Interface mutations in a helical minibinder against ElaA

The starting design is a 71-residue minibinder modelled against a mostly helical face of the ElaA protein from Bacteroidota. Its first helix lies along the target, and its second reaches a neighbouring loop.

Target sequence: MENPILTWEIKPFNALSLDELYKILQLRQEVFVLEQACVYNDLDDKDRKSAHLMAWHGDALAAYTRLIPYGISYSDAVSIGRVVVANEFRGEGVGKELMVRSIAGTQDLFGRHPIKIGAQQHLKAFYNRLGFEQTSEPYLDAGIAHIEMTRL

Starting design: SLTKEQRRALRIELIIRVVEANEERNDAKEELENLGDKNSARGQELKRIIAKNNKKIEKLEKMIEALEAMD

Predicted starting complex, target first:
């Protein structure tokens, strides 16, 4: 099966249209809250300070990350958060491409810094292949095991 | 000389190559860690793969830094 053709955009919060913001929050809610059955505050006030990386298939938001400046989530790193691929677009390398573009995006926007993430523990191998290494013991976040991982 | 757009595209390509090198290196590290005899022919090959990819990543990262300095 061929990979879908995606249009990639990065926008700061204040450049998002209302429709773009709605679709970002809708996708995050659908996956993190509804699909993963986690009750937590997805809106954590970091969105206003962040850049938003979007992958579009026509009008559909296929994939998304939040690119967080140095010092906001971690005192010594930039971060990539809310890593999500819409269900119908999973497989065939979309998640890898999302992360490669996210890594490049943080370098473009924030300069060269370590990147830290709070990764779901079961995704450790995926992030290891992208150059992230575990840098914390496991912890629970909304009932799901997580690890801190760092890419230098 | 390259345009700003061409430099961005090249940087993405170089990051892809870093990711690929990290994938090969991390797979080799995991296999080596699980190997019963790390001094076997396979263990020596895995050590070579790790060293090769370490050098490749270092070279790629220097190229990325050079591109960033052109801005």
């Amino acid at each position: 099966m061929e990979n879908p053709i995606l249009t990639w955009e990065i926008k700061p919060f204040n450049a998002l249209s209302l429709d773009e913001l709605y679709k970002i929050l809708q996708l995050r809610q659908e996956v993190f809250v509804l699909e993963q059955a986690c009750v937590y505050n997805d809106l954590d006030d970091k969105d206003r300070k962040s850049a938003h990386l979007m992958a579009w298939h026509g009008d559909a938001l296929a994939a998304y990350t939040r690119l967080i400046p140095y010092g906001i989530s971690y005192s010594d790193a930039v971060s990539i958060g809310r890593v999500v691929v819409a269900n119908e677009f999973r497989g065939e390398g979309v998640g890898k491409e999302l992360m490669v573009r996210s890594i490049a995006g943080t370098q473009d926007l924030f300069g060269r810094h370590p990147i830290k993430i709070g990764a779901q523990q079961h995704l450790k191998a995926f992030y290891n292949r992208l150059g992230f290494e575990q840098t914390s013991e496991p912890y629970l976040d909304a009932g799901i095991a997580h690890i801190e991982m760092t890419r230098l | 000389s390259l345009t700003k757009e061409q430099r961005r595209a090249l940087r993405i390509e170089l990051i892809i190559r870093v990711v690929e090198a990290n994938e090969e290196r991390n797979d080799a590290k995991e296999e080596l860690e699980n190997l019963g005899d790390k001094n076997s022919a396979r263990g020596q090959e895995l050590k070579r793969i790790i060293a090769k990819n370490n050098k490749k990543i270092e070279k790629l990262e220097k190229m990325i830094e050079a591109l960033e300095a052109m801005d």

On the binder's first helix, Arg8 and Arg11 form salt bridges with target Asp108, while Ile15, Ile16 and Val19 rest against target Ala104, Val100 and Leu130, respectively. Binder Glu23 pairs with target Lys96 and lies against Arg129, and binder Asn26 hydrogen-bonds to the backbone of target Asn128. From the second helix, Glu61 and Glu68 pair with target Arg112, which Glu65 also contacts. All structures and outcomes here are computed, not measured. Each design is compared with the current lead, initially the starting design, and only improvements are carried forward.

Under Val19Ala and Asp27Leu, predicted affinity moves downward. Val19 sits against target Leu130 and Asp27 grazes target Arg129, but the mutant cannot be placed reliably. Alanine may leave a hydrophobic site underfilled, although the two mutations are not separated here.

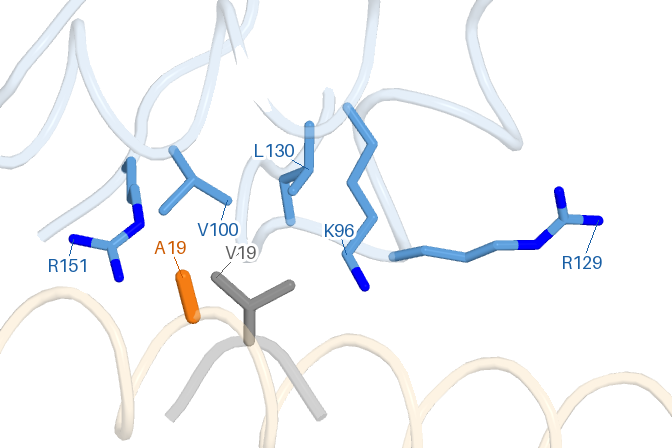
Val19Ala, with the old side chain in gray, the new one in orange, and target Lys96, Val100, Arg129, Leu130 and Arg151 in blue. Each close-up shows one of several predicted models, with close polar atoms joined by dashes; the text follows the consensus of the predictions, so the two can differ.

It would seem that Val19Glu leaves computed affinity for the target lower. No dependable binding mode emerges. Glutamate puts a charge where valine meets target Leu130, and stripping water from a carboxylate at this nonpolar surface is probably costly.

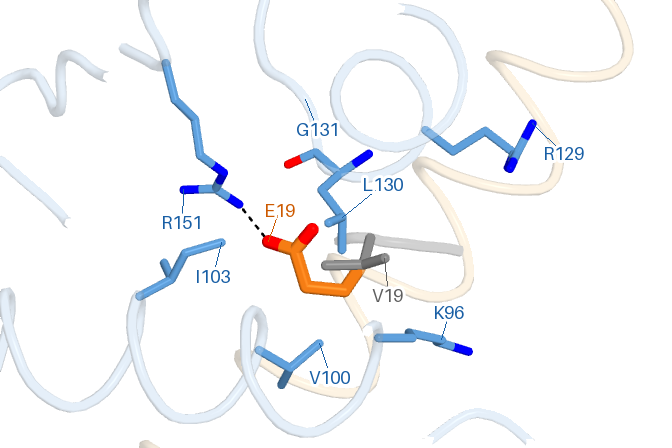
Val19Glu among target residues including Val100, Ile103 and Leu130.

Arg8Lys and Glu23Arg, applied together, yield a binder predicted to be looser. Its placement is uncertain. Lysine keeps the charge that pairs with target Asp108, whereas Arg23 reverses the charge facing target Lys96 and Arg129. Repulsion is a plausible cause, but either mutation could contribute.

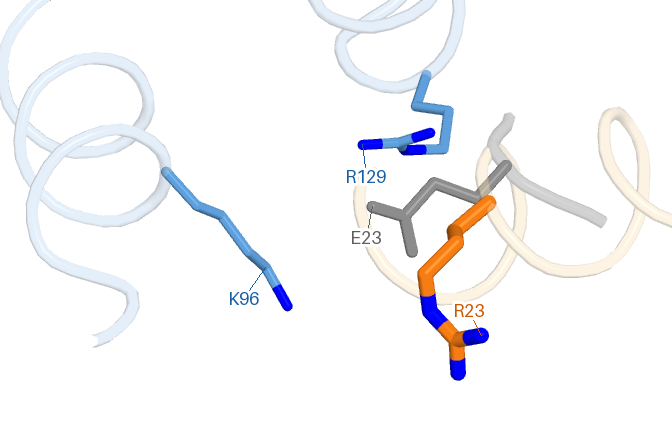
Glu23Arg beside target Lys96 and Arg129.

Under Val18Asp, modelled affinity does not move appreciably. Valine only brushes target Arg151, and aspartate forms a salt bridge with it, while binder Glu61 loses its bridge to target Arg112. The new ion pair brings no evident net benefit.

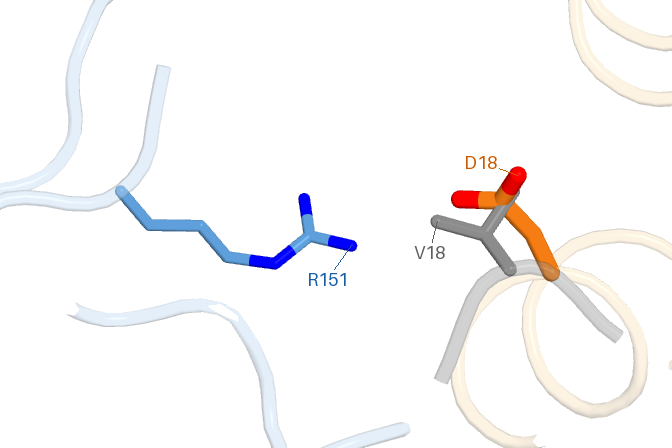
Val18Asp next to target Arg151.

Arg8Tyr with Glu65Tyr appears to leave predicted affinity lower. The pair removes the charge that bridges to target Asp108 and an acid lying against target Arg112, and the resulting complex is poorly defined. Bulky, neutral rings may suit these charged partners badly, though the share of each mutation is unknown.

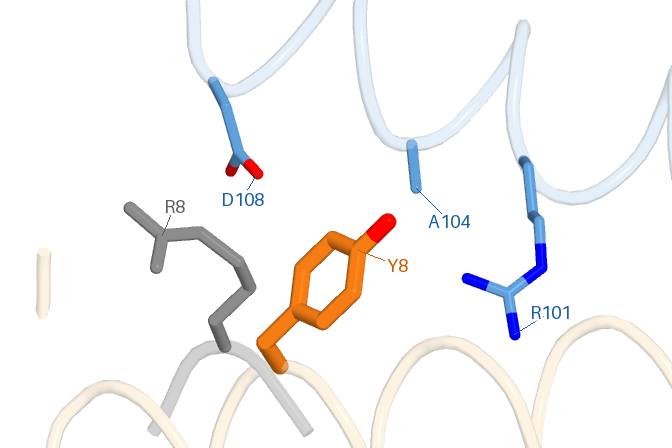
Arg8Tyr near target Arg101, Ala104 and Asp108.

Glu20Val yields a binder computed to be about equivalent to the current lead. Neither side chain keeps a steady contact with the target, which may explain the tolerance. Binder Ile12 settles against target Ala104 without changing the outcome.

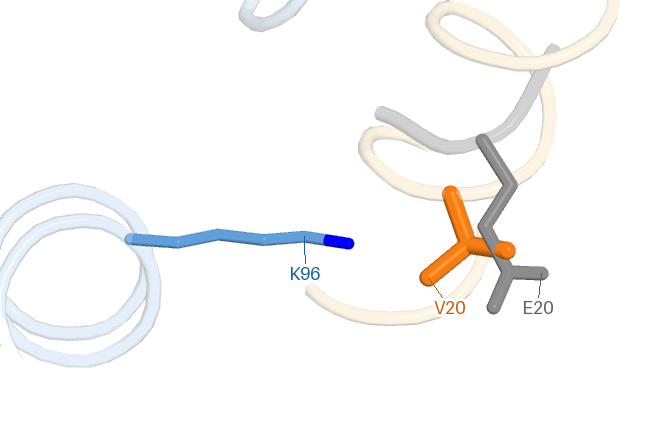
Glu20Val with target Lys96.

Under Glu65Asp, expected affinity stays about level. Glutamate lies against target Arg112, and the shorter aspartate forms a salt bridge with it. Either acid seems acceptable beside this basic loop residue.

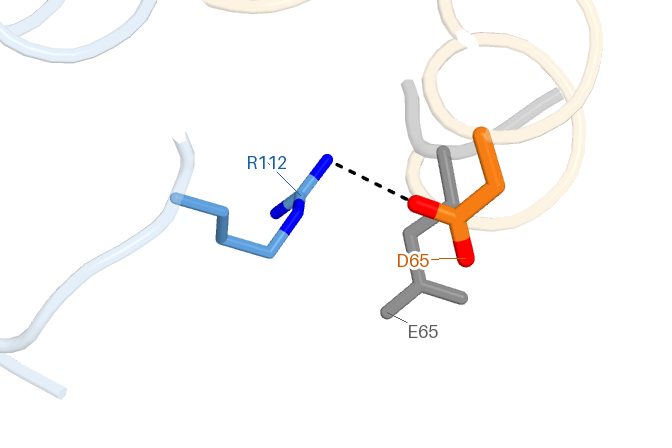
Glu65Asp beside target Arg112.

It would seem that Glu61Gly combined with Glu65Asp leaves modelled affinity lower. Both original residues contact target Arg112, and the mutant has no well-defined position. Since Glu65Asp alone is tolerated, suspicion falls on the glycine, which removes a salt-bridging side chain and tends to destabilize helices.

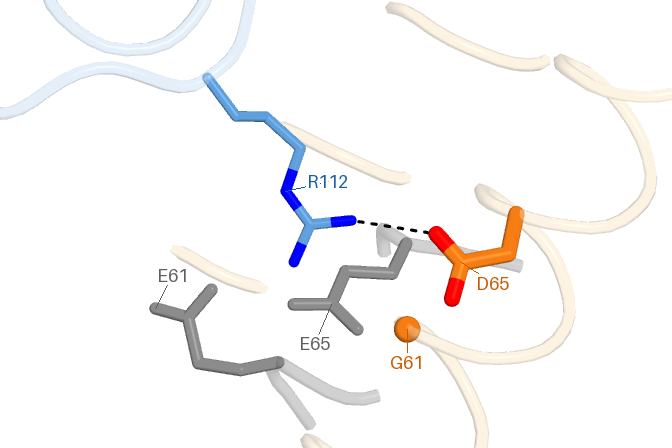
Glu65Asp and Glu61Gly with target Arg112.

Ile12Glu, applied to the current lead, yields a looser binder in the prediction. Isoleucine lightly touches target Val100, Arg101 and Ala104, while the contacts of glutamate cannot be assigned with confidence. A carboxylate may be unwelcome on this partly nonpolar patch, a helical turn from target Asp108.

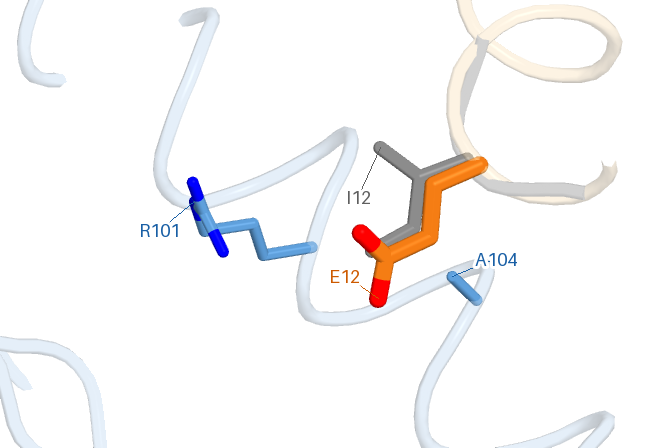
Ile12Glu laid onto the earlier design's pose, with target Arg101 and Ala104.

Under Val19Thr and Ile64Gln, computed affinity is essentially unchanged. Position 19 shifts from target Leu130 to Lys96, and position 64 remains peripheral. Binder Arg11 gains contact with target Ala104 and Gln107, and binder Ile15 with target Ile103, while the Glu61 bridge is lost. Threonine may be tolerated because it keeps valine's branched shape without adding charge.

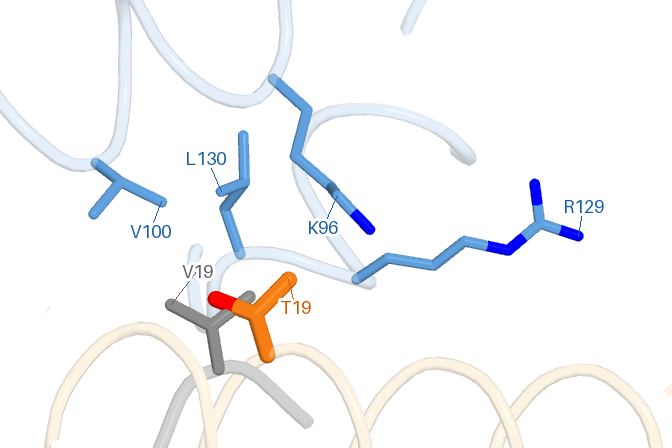
Val19Thr among target Lys96, Val100, Arg129 and Leu130.

Glu61Ile seems to leave predicted affinity lower. Isoleucine cannot form the salt bridge to target Arg112, and no reliable complex results. Other designs lose that bridge without penalty, however, so the contact alone does not explain the decline. A branched, nonpolar residue may fit this part of the helix poorly.

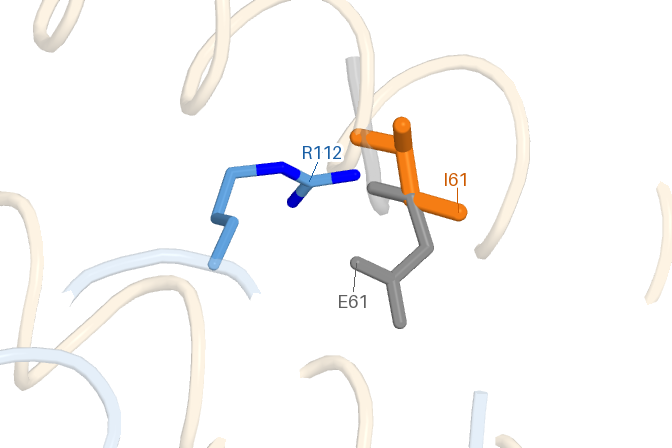
Glu61Ile next to target Arg112.

Asp27Ser yields a binder predicted to be far tighter, and this design becomes the current lead. Serine, like aspartate, only skims target Arg129, so the new contacts lie elsewhere. Binder Asn26 hydrogen-bonds to the Arg129 backbone, Glu23 reaches target Leu130, and Ile12 meets target Asp108. A small, neutral side chain may let the whole helix seat better, although the local contact does not account for so large a gain.

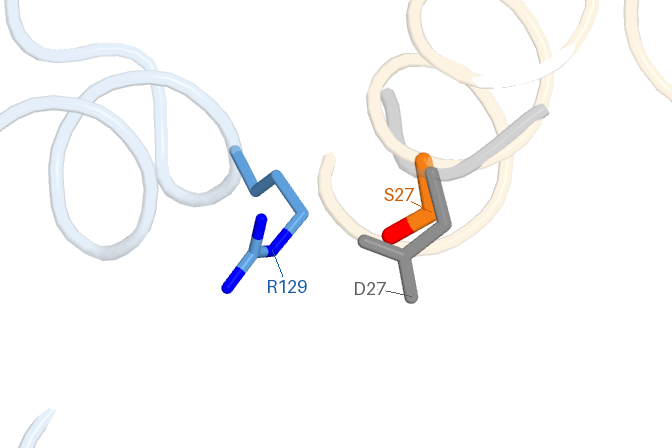
Asp27Ser near target Arg129, with the old binder laid onto the new pose.

Under Ile15Arg, the modelled affinity of this binder moves downward. Arginine keeps the contacts with target Ala104 and Gln107 and adds a salt bridge to Asp108, but approaches the like charge of target Arg112. Binder Ile16 gains contact with target Arg101, while Glu23 leaves target Leu130 and Asn26 loses its packing and hydrogen bond with target Arg129. These distant losses may outweigh the local gains.

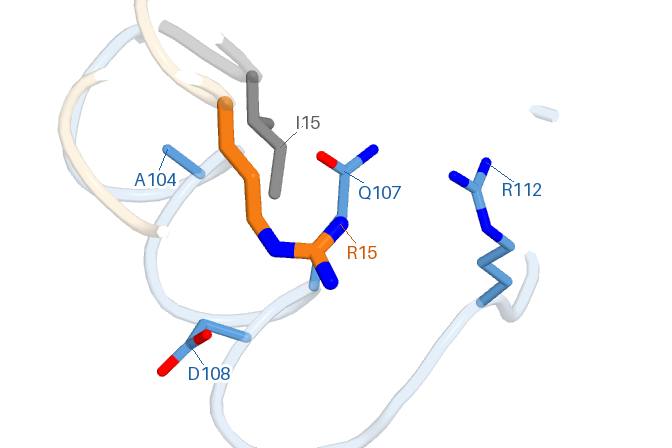
Ile15Arg with target Ala104, Gln107, Asp108 and Arg112.

It would seem that Ile15Arg together with Asn22Gln leaves predicted affinity higher, and both mutations join the current lead. Asn22 scarcely reaches target Arg129 and Arg151, whereas glutamine, one methylene longer, hydrogen-bonds to Arg151. Arg15 lies across target Ala104, Gln107 and Asp108, and Ile16 again meets target Arg101. Binder Arg11 and Glu61 lose their salt bridges, but the Glu23 and Asn26 contacts survive. Comparison with Ile15Arg alone credits Asn22Gln in this background, perhaps because its hydrogen bond anchors that end of the helix.

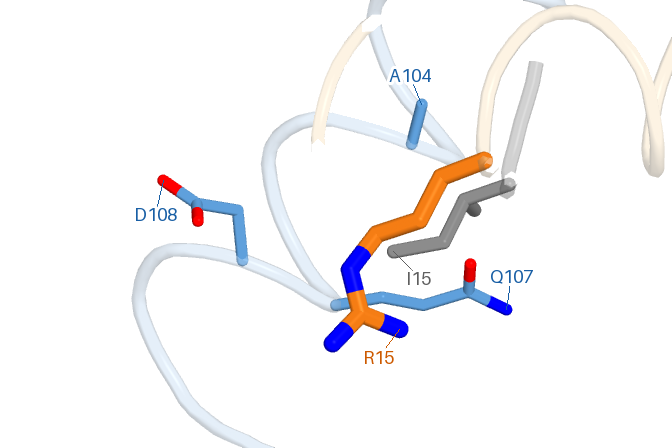
Ile15Arg in the double mutant, against target Ala104, Gln107 and Asp108.

Arg8Asn and Ile12Lys, applied to this binder, yield a design computed to bind more loosely. Position 8 gives up its salt bridge with target Asp108 and keeps no stable contact, while lysine lies against Asp108 as isoleucine does. Binder Arg15 now pairs with Asp108 but leaves target Ala104. Either loss could matter, and neither mutation is isolated.

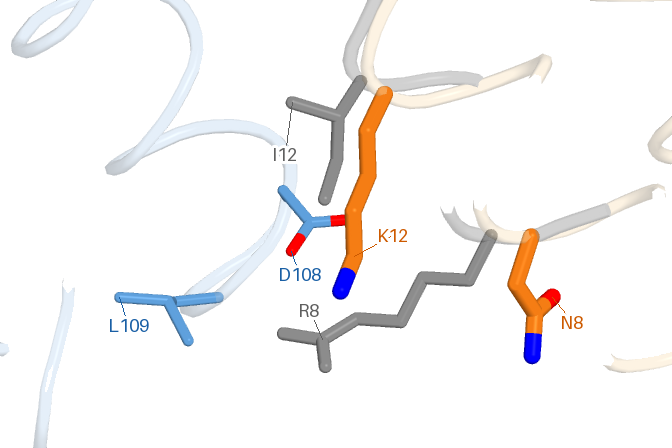
Ile12Lys and Arg8Asn near target Asp108 and Leu109.

Under Ile12Ser and Ser27Gln, expected affinity holds about steady. Serine replaces packing against target Asp108 with a hydrogen bond, and the longer Gln27 makes fuller contact with target Arg129. The salt bridge to Asp108 passes from binder Arg8 to Arg15. These exchanges may roughly balance, and the current lead is retained.

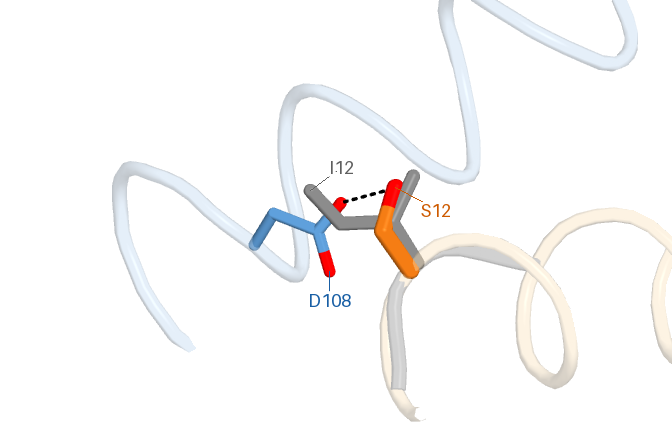
Ile12Ser beside target Asp108.

Ile12Leu with Ala41Glu appears to leave modelled affinity higher, and both are carried forward. Leucine keeps the contact with target Asp108 and extends to Ala104, which binder Ile16 now also covers. Position 41 has no steady target contact before or after. The contacts suggest that leucine's shape fits better over the small alanine, but an indirect contribution from Glu41 cannot be excluded.

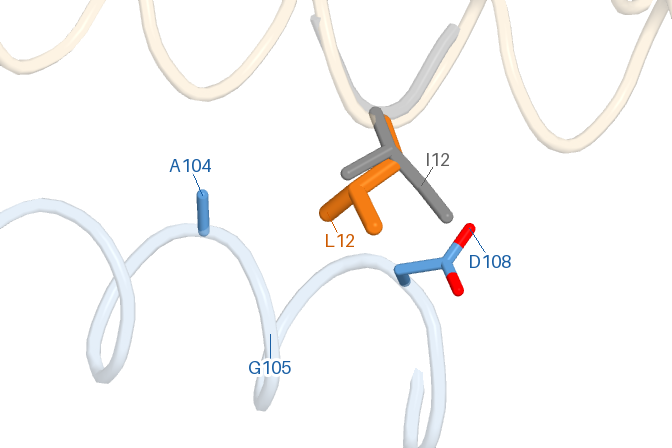
Ile12Leu with target Ala104, Gly105 and Asp108.

This last design is the best overall, combining Ile12Leu, Ile15Arg, Asn22Gln, Asp27Ser and Ala41Glu. It is predicted to bind far more tightly than the starting design, through a confidently modelled interface.

Final design: SLTKEQRRALRLELRIRVVEAQEERNSAKEELENLGDKNSERGQELKRIIAKNNKKIEKLEKMIEALEAMD

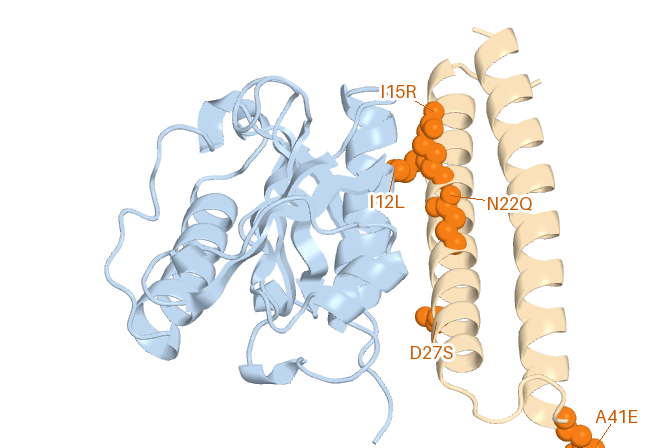
The final complex, with the target in pale blue, the binder in pale orange, and side chains that differ from the start as orange spheres.

Against this face of ElaA, the predictions favor an interface carried by the binder's first helix, with a nonpolar middle and polar ends. Binder Leu12, Ile16 and Val19 cover the target around Val100, Arg101, Ile103 and Ala104, with Glu20 alongside. Position 19 appears to want an uncharged side chain of about valine's size. At one end, binder Arg8 pairs with target Asp108, and Arg15 lies across Ala104, Gln107 and Asp108, although that arginine is favored only in company with Gln22. At the other, binder Gln22 reaches target Arg151, Asn26 bonds to the backbone of target Arg129, and the acids Glu23 and Glu30 pair with target Lys96 and Arg129, respectively. Serine is strongly preferred to aspartate at binder position 27.

The predictions disfavor glutamate at binder positions 12 and 19, and isoleucine or probably glycine at 61, even though that position makes no steady contact in the final complex. With less certainty, because the mutations come in pairs, they also argue against shrinking Val19, replacing Arg8 and reversing the charge of Glu23.